User: A tryptophan sits on a strand of my target, a putative pterin-4-alpha-carbinolamine dehydratase from Alphaproteobacteria. How does this nanobody meet it?

Target: MHKLKENELLALTQDCPRWKIDPDGKSIRADLSFADFKAAFAFMVAVAAEADRLDHHPEWFNVYNRVQIRLTTHDADAVTDRDQALARFIEQAALSSGVSPATSPA

Starting nanobody: QVQLQESGGGLVQPGGSLRLSCIASGRTPSLKAVGWFRQVPGKERTFVSGIILSKGDTYYVNSVKGRFTISRDRAKNTVYLQMNSLKPEDTAVYYCAALGKYRIIAYWGQGTQVTVSS

A model of the two together, with the target as the first chain:
Amino acid sequence: MHKLKENELLALTQDCPRWKIDPDGKSIRADLSFADFKAAFAFMVAVAAEADRLDHHPEWFNVYNRVQIRLTTHDADAVTDRDQALARFIEQAALSSGVSPATSPA
Amino acid sequence: QVQLQESGGGLVQPGGSLRLSCIASGRTPSLKAVGWFRQVPGKERTFVSGIILSKGDTYYVNSVKGRFTISRDRAKNTVYLQMNSLKPEDTAVYYCAALGKYRIIAYWGQGTQVTVSS
Repeated sequence: MHKLKENELLALTQDCPRWKIDPDGKSIRADLSFADFKAAFAFMVAVAAEADRLDHHPEWFNVYNRVQIRLTTHDADAVTDRDQALARFIEQAALSSGVSPATSPA
Repeated sequence: QVQLQESGGGLVQPGGSLRLSCIASGRTPSLKAVGWFRQVPGKERTFVSGIILSKGDTYYVNSVKGRFTISRDRAKNTVYLQMNSLKPEDTAVYYCAALGKYRIIAYWGQGTQVTVSS
């Protein structure tokens, strides 16, 4: 397990623009919108399968067509290579499920 | 941990009906939704139907709308898939899956075979 350095974390958010770094630098978040719950459900199932393969089950929250995800590794109190792998997968899975375009940075 | 068990699969003629059950047991983590998926050999699992446990809203893939009905019995911790007007293309292994409300996790049953053939 490898904690991401600041430059690695920034590169991840550049490669995967839906991910935003939390103010403390210890987690990243995405807020994803899909056309309907059917699309969101299919997406969440796909992500859960990859989370299981990585043995890494971070937090999510879903209301109808929206899925909010927070990635951090609690044992490391940081974003790690496991979070990075899942974030990259989530970016691609969201595109495959027809996610709405990334919103502007807050 | 939640443990899921499917039942109700079998062999049926075209136009027939089957009712699948998915029973949740064990420790009760918070769950968001339960869904049915199906898999034909050599292909990935695909979404069939889902139900949101808080409000009871239901969802279906277009190919099964009007023929399949998902429902739940809260008292029995059971989700059902009523499958009517079955077609040969509905032949698959059917899996139920439950999604964690707060964690990125899914619980799966072992699958039940549905075969629609003359």

Expert: The binder's CDR3 hydrogen-bonds to that residue, Trp60, and packs against the neighboring helix, while CDR1, CDR2 and the framework cover the target's Phe37, Phe41 and Asn62. Every structure and binding outcome here is computed, not measured. Numbering is sequential along each chain, without an antibody scheme. Substitutions are always in the binder, and each variant is compared with the reference, the best design so far.

User: How does Gly100Trp change affinity for the target?

Expert: It probably lowers it. The backbone of Gly100 hydrogen-bonds to the target's Trp60, and with tryptophan there the binder has no reliable pose. The loop may need glycine's conformational freedom.

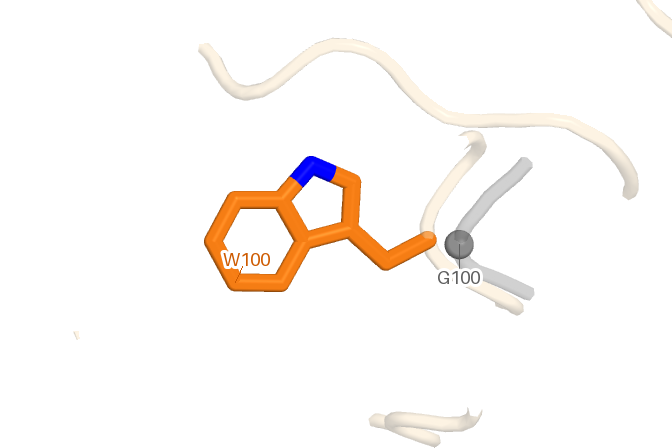
Gly100Trp, with the old side chain gray and the new orange; target residues, blue in close-ups, are too distant to appear here. In every panel, a dashed line is a polar contact in that particular model; the text counts only contacts that most of the models share.

User: Which direction does affinity move with Tyr102Val?

Expert: Upward, in the prediction, making this the reference. Valine keeps the backbone-to-backbone bond with the target's Trp60 and adds packing on Glu59. Its beta-branched side chain favors extended backbones, which may suit pairing with a strand.

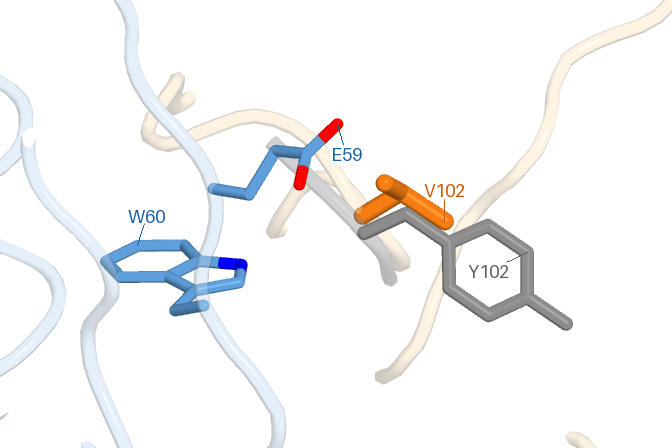
Tyr102Val beside the target's Glu59 and Trp60.

User: Would Val102Ser/Ile104Tyr make the binder better?

Expert: Probably not; it looks far worse. Val102 packs on the target's Glu59, and Ile104 nestles among Val47, Ala51, Pro58, Glu59 and Trp60. The variant cannot be placed confidently. Tyrosine may overfill that space, though serine could also be responsible.

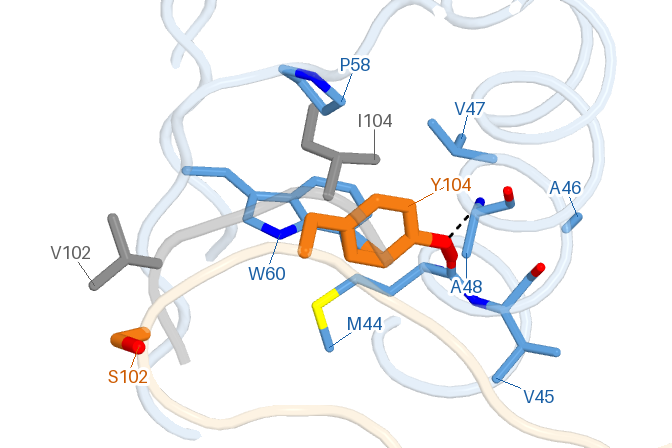
Val102Ser/Ile104Tyr with target residues including Val47, Pro58 and Trp60.

User: What does Leu99Asn/Lys101Leu/Val102Asn do to affinity?

Expert: It probably lowers it sharply, and no dependable pose emerges. Lys101 only grazes the target and Val102 lies along its strand, while Leu99 covers its Phe41, Met44, Val45 and Trp60. Polar asparagine seems ill suited to that greasy patch, but its effect is not isolated.

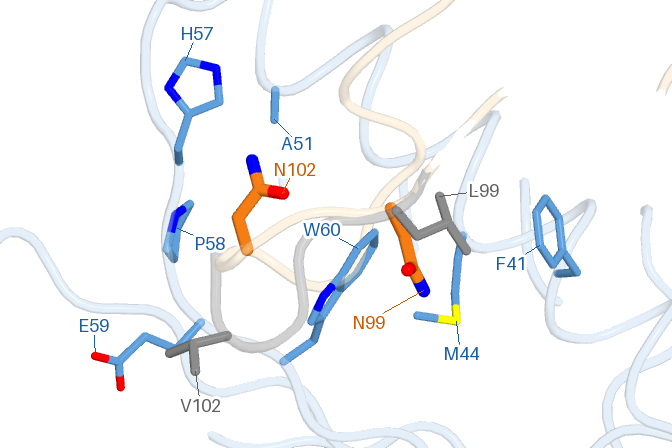
Leu99Asn and Val102Asn laid onto the reference pose, near the target's Phe41, Met44 and Trp60.

User: Which way does affinity go with Lys32Tyr/Ala33Met?

Expert: Far downward, by prediction. Lys32 hydrogen-bonds to the side chain and backbone of the target's Asn62, and Ala33 rests on Phe41. The variant's placement is uncertain; lost polar bonds or crowding could explain it.

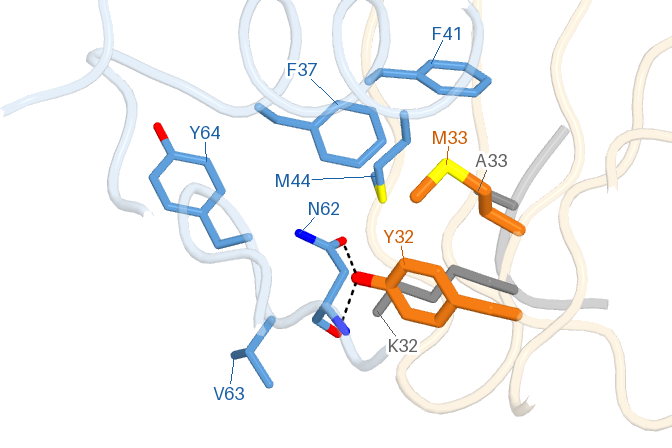
Lys32Tyr/Ala33Met near the target's Phe37, Phe41 and Asn62.

User: Would Arg103Trp improve the binder?

Expert: Probably not; it looks much worse, with no trustworthy pose. Arg103 bonds to the backbone of the target's His57 and, through its own backbone, to Trp60. The bulky double ring may fit poorly here.

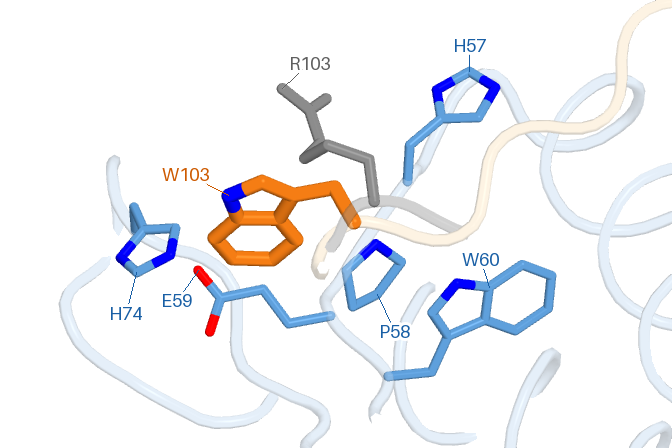
Arg103Trp laid onto the reference pose, near the target's His57, Glu59 and His74.

User: How does Ala33Ile/Lys101Glu/Ile104Val change affinity?

Expert: It probably lowers it greatly. Ile33 adds the target's Phe37 to its Phe41 contact, position 101 stays peripheral, and Val104 trades Ala51 for Ala48. Meanwhile, the binder's Lys32 loses a hydrogen bond to Asn62, and Arg103 its bond to His57. Those losses may outweigh the added packing, with no single substitution clearly responsible.

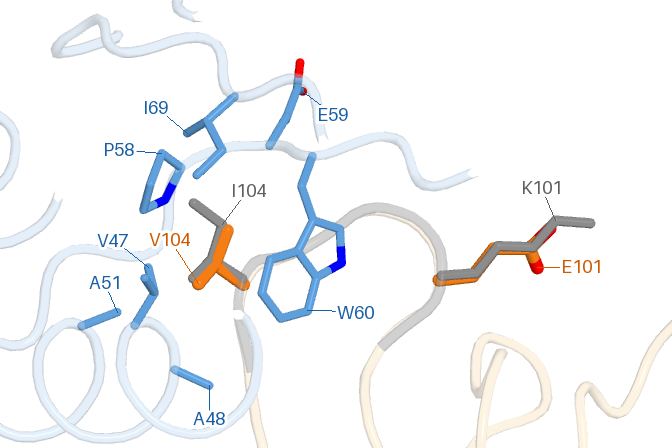
Lys101Glu and Ile104Val with target residues including Val47, Ala48 and Trp60.

User: Where does affinity move with Gly100Leu?

Expert: Steeply downward, according to the model. The backbone bond to the target's Trp60 survives, but the binder's Val102 and Ile104 both lose Glu59. Together with the tryptophan result, this suggests that a large side chain here distorts the loop.

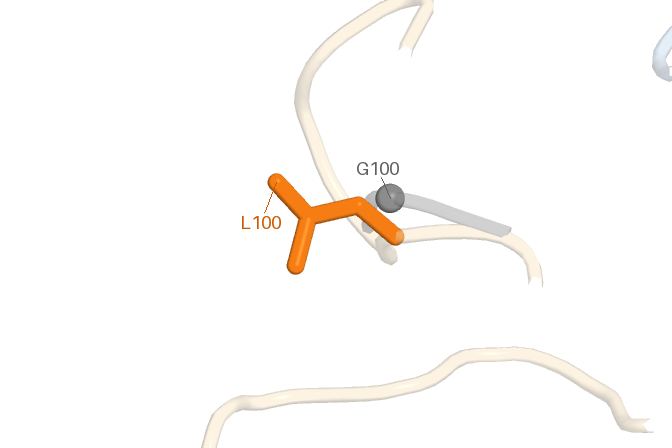
Gly100Leu, with no target residue near enough to draw.

User: Would Val102Leu make the binder better?

Expert: Probably not; it looks worse. Leucine keeps the backbone pairing with the target's Trp60 but loses Glu59, and the binder's Lys32 drops a bond to Asn62. Since valine also beats tyrosine, compact branching seems more useful than size.

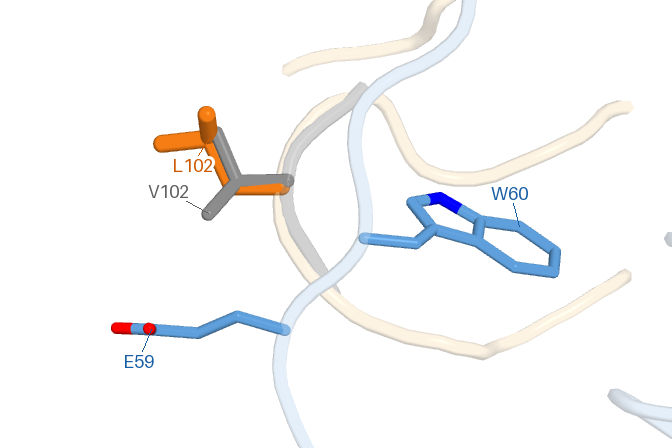
Val102Leu beside the target's Glu59 and Trp60.

User: How does Lys32Arg/Ile52Pro/Tyr59Trp affect affinity?

Expert: It probably cuts it severely. In the reference, Lys32 holds the target's Asn62, Ile52 touches Phe37 and Tyr64, and Tyr59 leans on Phe37. The variant finds no convincing position. Proline could disturb CDR2, but either enlarged side chain might also interfere.

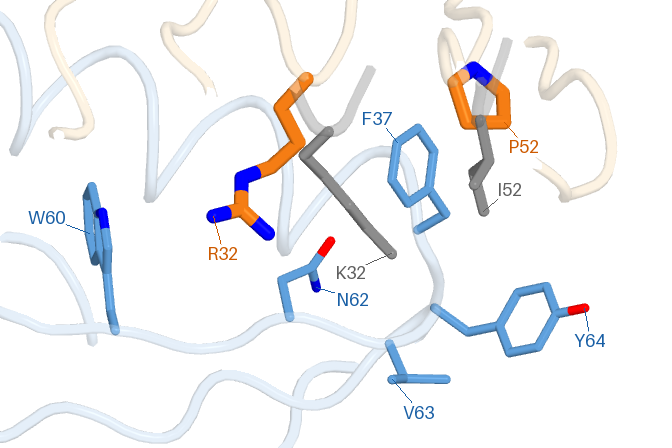
Lys32Arg and Ile52Pro near the target's Phe37, Asn62 and Tyr64.

User: Which direction does affinity take with Arg103Lys?

Expert: Downward, as predicted. Lysine preserves the positive charge and the backbone bond to the target's Trp60, but misses the His57 backbone that arginine reaches. Charge alone appears insufficient.

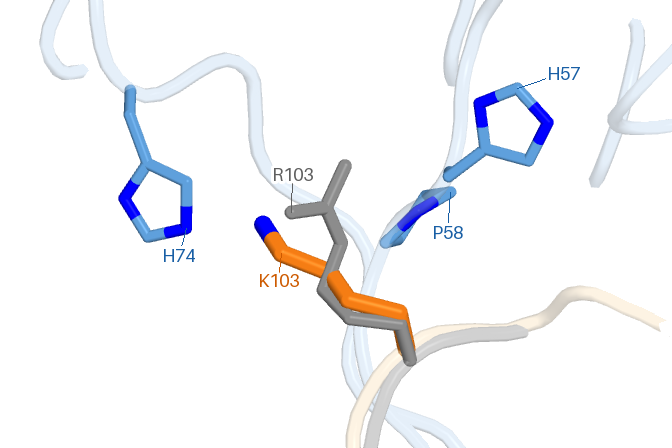
Arg103Lys near the target's His57, Pro58 and His74.

User: Would Lys32Leu help?

Expert: Probably not; it looks far worse, and the pose becomes unreliable. Leucine's side chain cannot replace lysine's hydrogen bonds to the target's Asn62, which suggests this position needs a polar group.

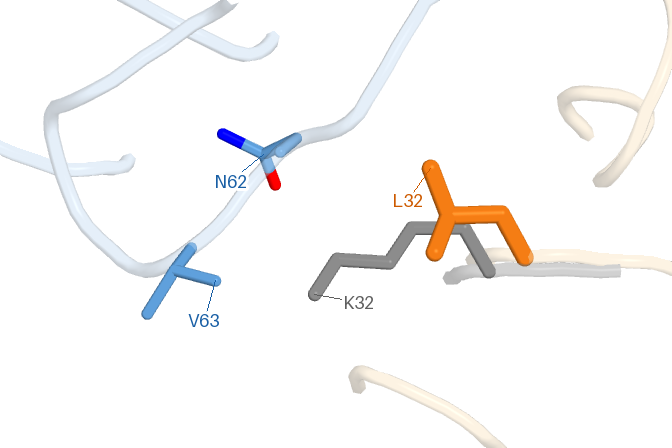
Lys32Leu beside the target's Asn62 and Val63.

User: How does Ile104Ala/Ile105Tyr change affinity?

Expert: It probably raises it greatly, and this becomes the reference. Ala104 gives up the target's Val47, Ala51 and Glu59, but still touches Pro58 and Trp60 and pairs with the Pro58 backbone. Tyr105 packs on His57, as isoleucine does, and adds a hydrogen bond to it. Elsewhere, the binder's Tyr59 gains Tyr64, its Phe37 loses Val45, and its Val102 loses Glu59. A smaller residue may let the loop settle while tyrosine secures the histidine, though neither is tested alone.

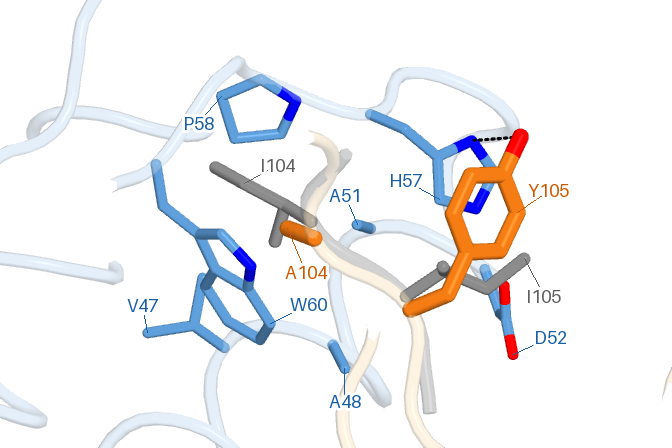
Ile104Ala/Ile105Tyr with target residues including His57, Pro58 and Trp60.

User: Which way does affinity move with Val34Ile/Ala97Val/Leu99Trp?

Expert: Far downward, in the model, with no secure pose. Val34 and Ala97 just brush the target's Phe41, while Leu99 packs against it and its neighbors. All three grow, so they may overcrowd that surface.

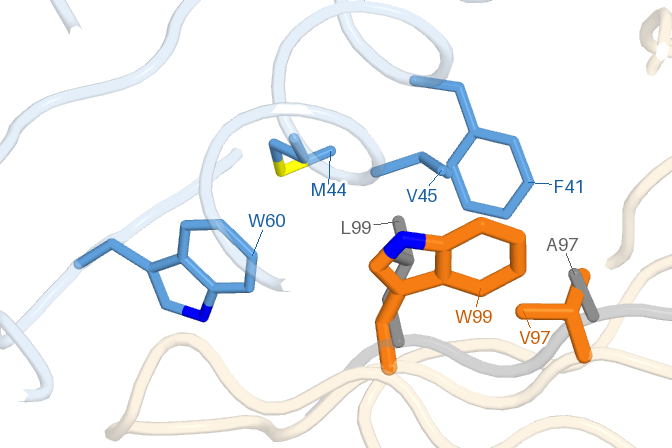
Ala97Val and Leu99Trp near the target's Phe41, Met44, Val45 and Trp60.

User: Would Val102Pro/Arg103Asn/Ala106Pro make the binder better?

Expert: Probably not; it looks much worse and cannot be positioned reliably. Val102 pairs with the target's Trp60 backbone, Arg103 contacts His57, Glu59 and Trp60, and Ala106 skims Ala48. Proline lacks a backbone NH and restricts the chain, so it may break the pairing, though the other changes could contribute.

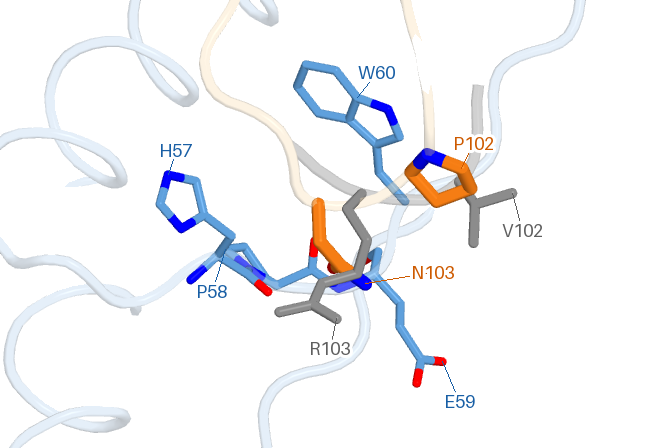
Val102Pro and Arg103Asn laid onto the reference pose, beside the target's His57, Glu59 and Trp60.

User: What does Lys32Asn/Ile52Glu/Arg103Tyr do to affinity?

Expert: It probably raises it, so this is the new reference. Asn32 keeps a hydrogen bond to the target's Asn62, though not lysine's other contacts. Glu52 still packs on Phe37 and adds a bond to the Tyr64 backbone. Tyr103 retains Glu59 and Trp60 while giving up His57, so that bond is evidently dispensable in this combination.

The binder's Ala33 and Phe47 also gain the target's Phe37, and Ala97 gains Phe41, while Phe47 loses Phe41 and Leu99 loses Val45. The new backbone bond may help, but the credit belongs to the set.

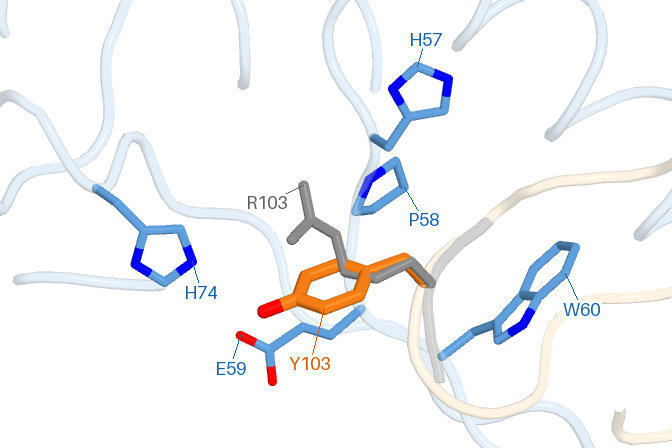
Arg103Tyr near the target's His57, Glu59, Trp60 and His74.

User: Where does affinity go with Ser54Arg/Leu99Ile?

Expert: Downward, by prediction. Arg54 reaches the target's Phe61, where serine has no steady partner. Ile99 keeps Phe41 and Met44 but loses Trp60. Leucine's shape may bridge helix and strand better, although arginine's effect is not separated.

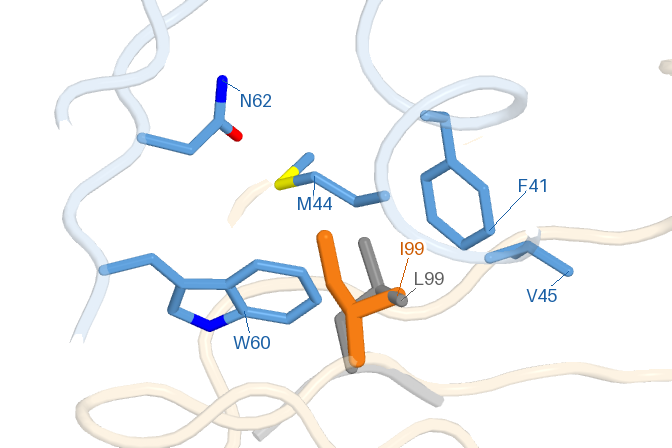
Leu99Ile near the target's Phe41, Met44 and Trp60.

User: Would Lys55Ser/Ala106Lys improve the binder?

Expert: Probably not; it looks far worse, without a credible pose. Lys55 has no steady target contact, and Ala106 only grazes the target's Val45 and Ala48. Such light contacts do not explain the result, though lysine may crowd the helix.

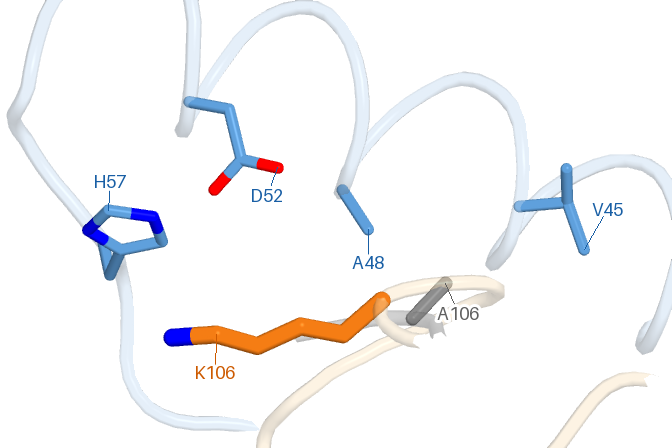
Ala106Lys laid onto the reference pose, near the target's Val45, Ala48 and Asp52.

User: Which design comes out best?

Expert: The one carrying Lys32Asn/Ile52Glu/Tyr102Val/Arg103Tyr/Ile104Ala/Ile105Tyr. It is predicted to bind far better than the start, with a confidently modelled interface.

Final nanobody: QVQLQESGGGLVQPGGSLRLSCIASGRTPSLNAVGWFRQVPGKERTFVSGIELSKGDTYYVNSVKGRFTISRDRAKNTVYLQMNSLKPEDTAVYYCAALGKVYAYAYWGQGTQVTVSS

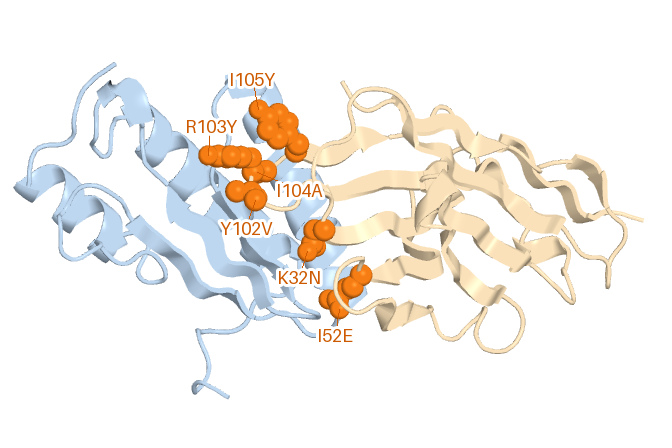
The whole final complex, with the target pale blue, the binder pale orange, and side chains that differ from the start as orange spheres.

User: What does this target want from a binder?

Expert: The predictions favor a CDR3 whose backbone bonds to the target's Pro58 and Trp60. In the binder, that goes with glycine at 100, compact valine at 102, and leucine at 99 spanning the target's Phe41, Met44 and Trp60. Alanine at 104 with tyrosine at 105, bonded to the target's His57, accompanies the largest predicted gain.

They also favor polar partners for the target's Asn62 and Tyr64 backbone, supplied by the binder's Asn32 and Glu52 in combination with Tyr103. Small Ala33 and Ala97 and aromatic Phe37, Phe47, Tyr59 and Trp108 on the binder cover the target's hydrophobic helix face.

They disfavor large side chains at binder position 100, leucine at 32 or 102, and tryptophan or lysine at 103. Prolines in the contacting loops, replacements for Leu99 and extra bulk at 33, 97, 104 or 106 also look risky, though that evidence comes only from combined substitutions.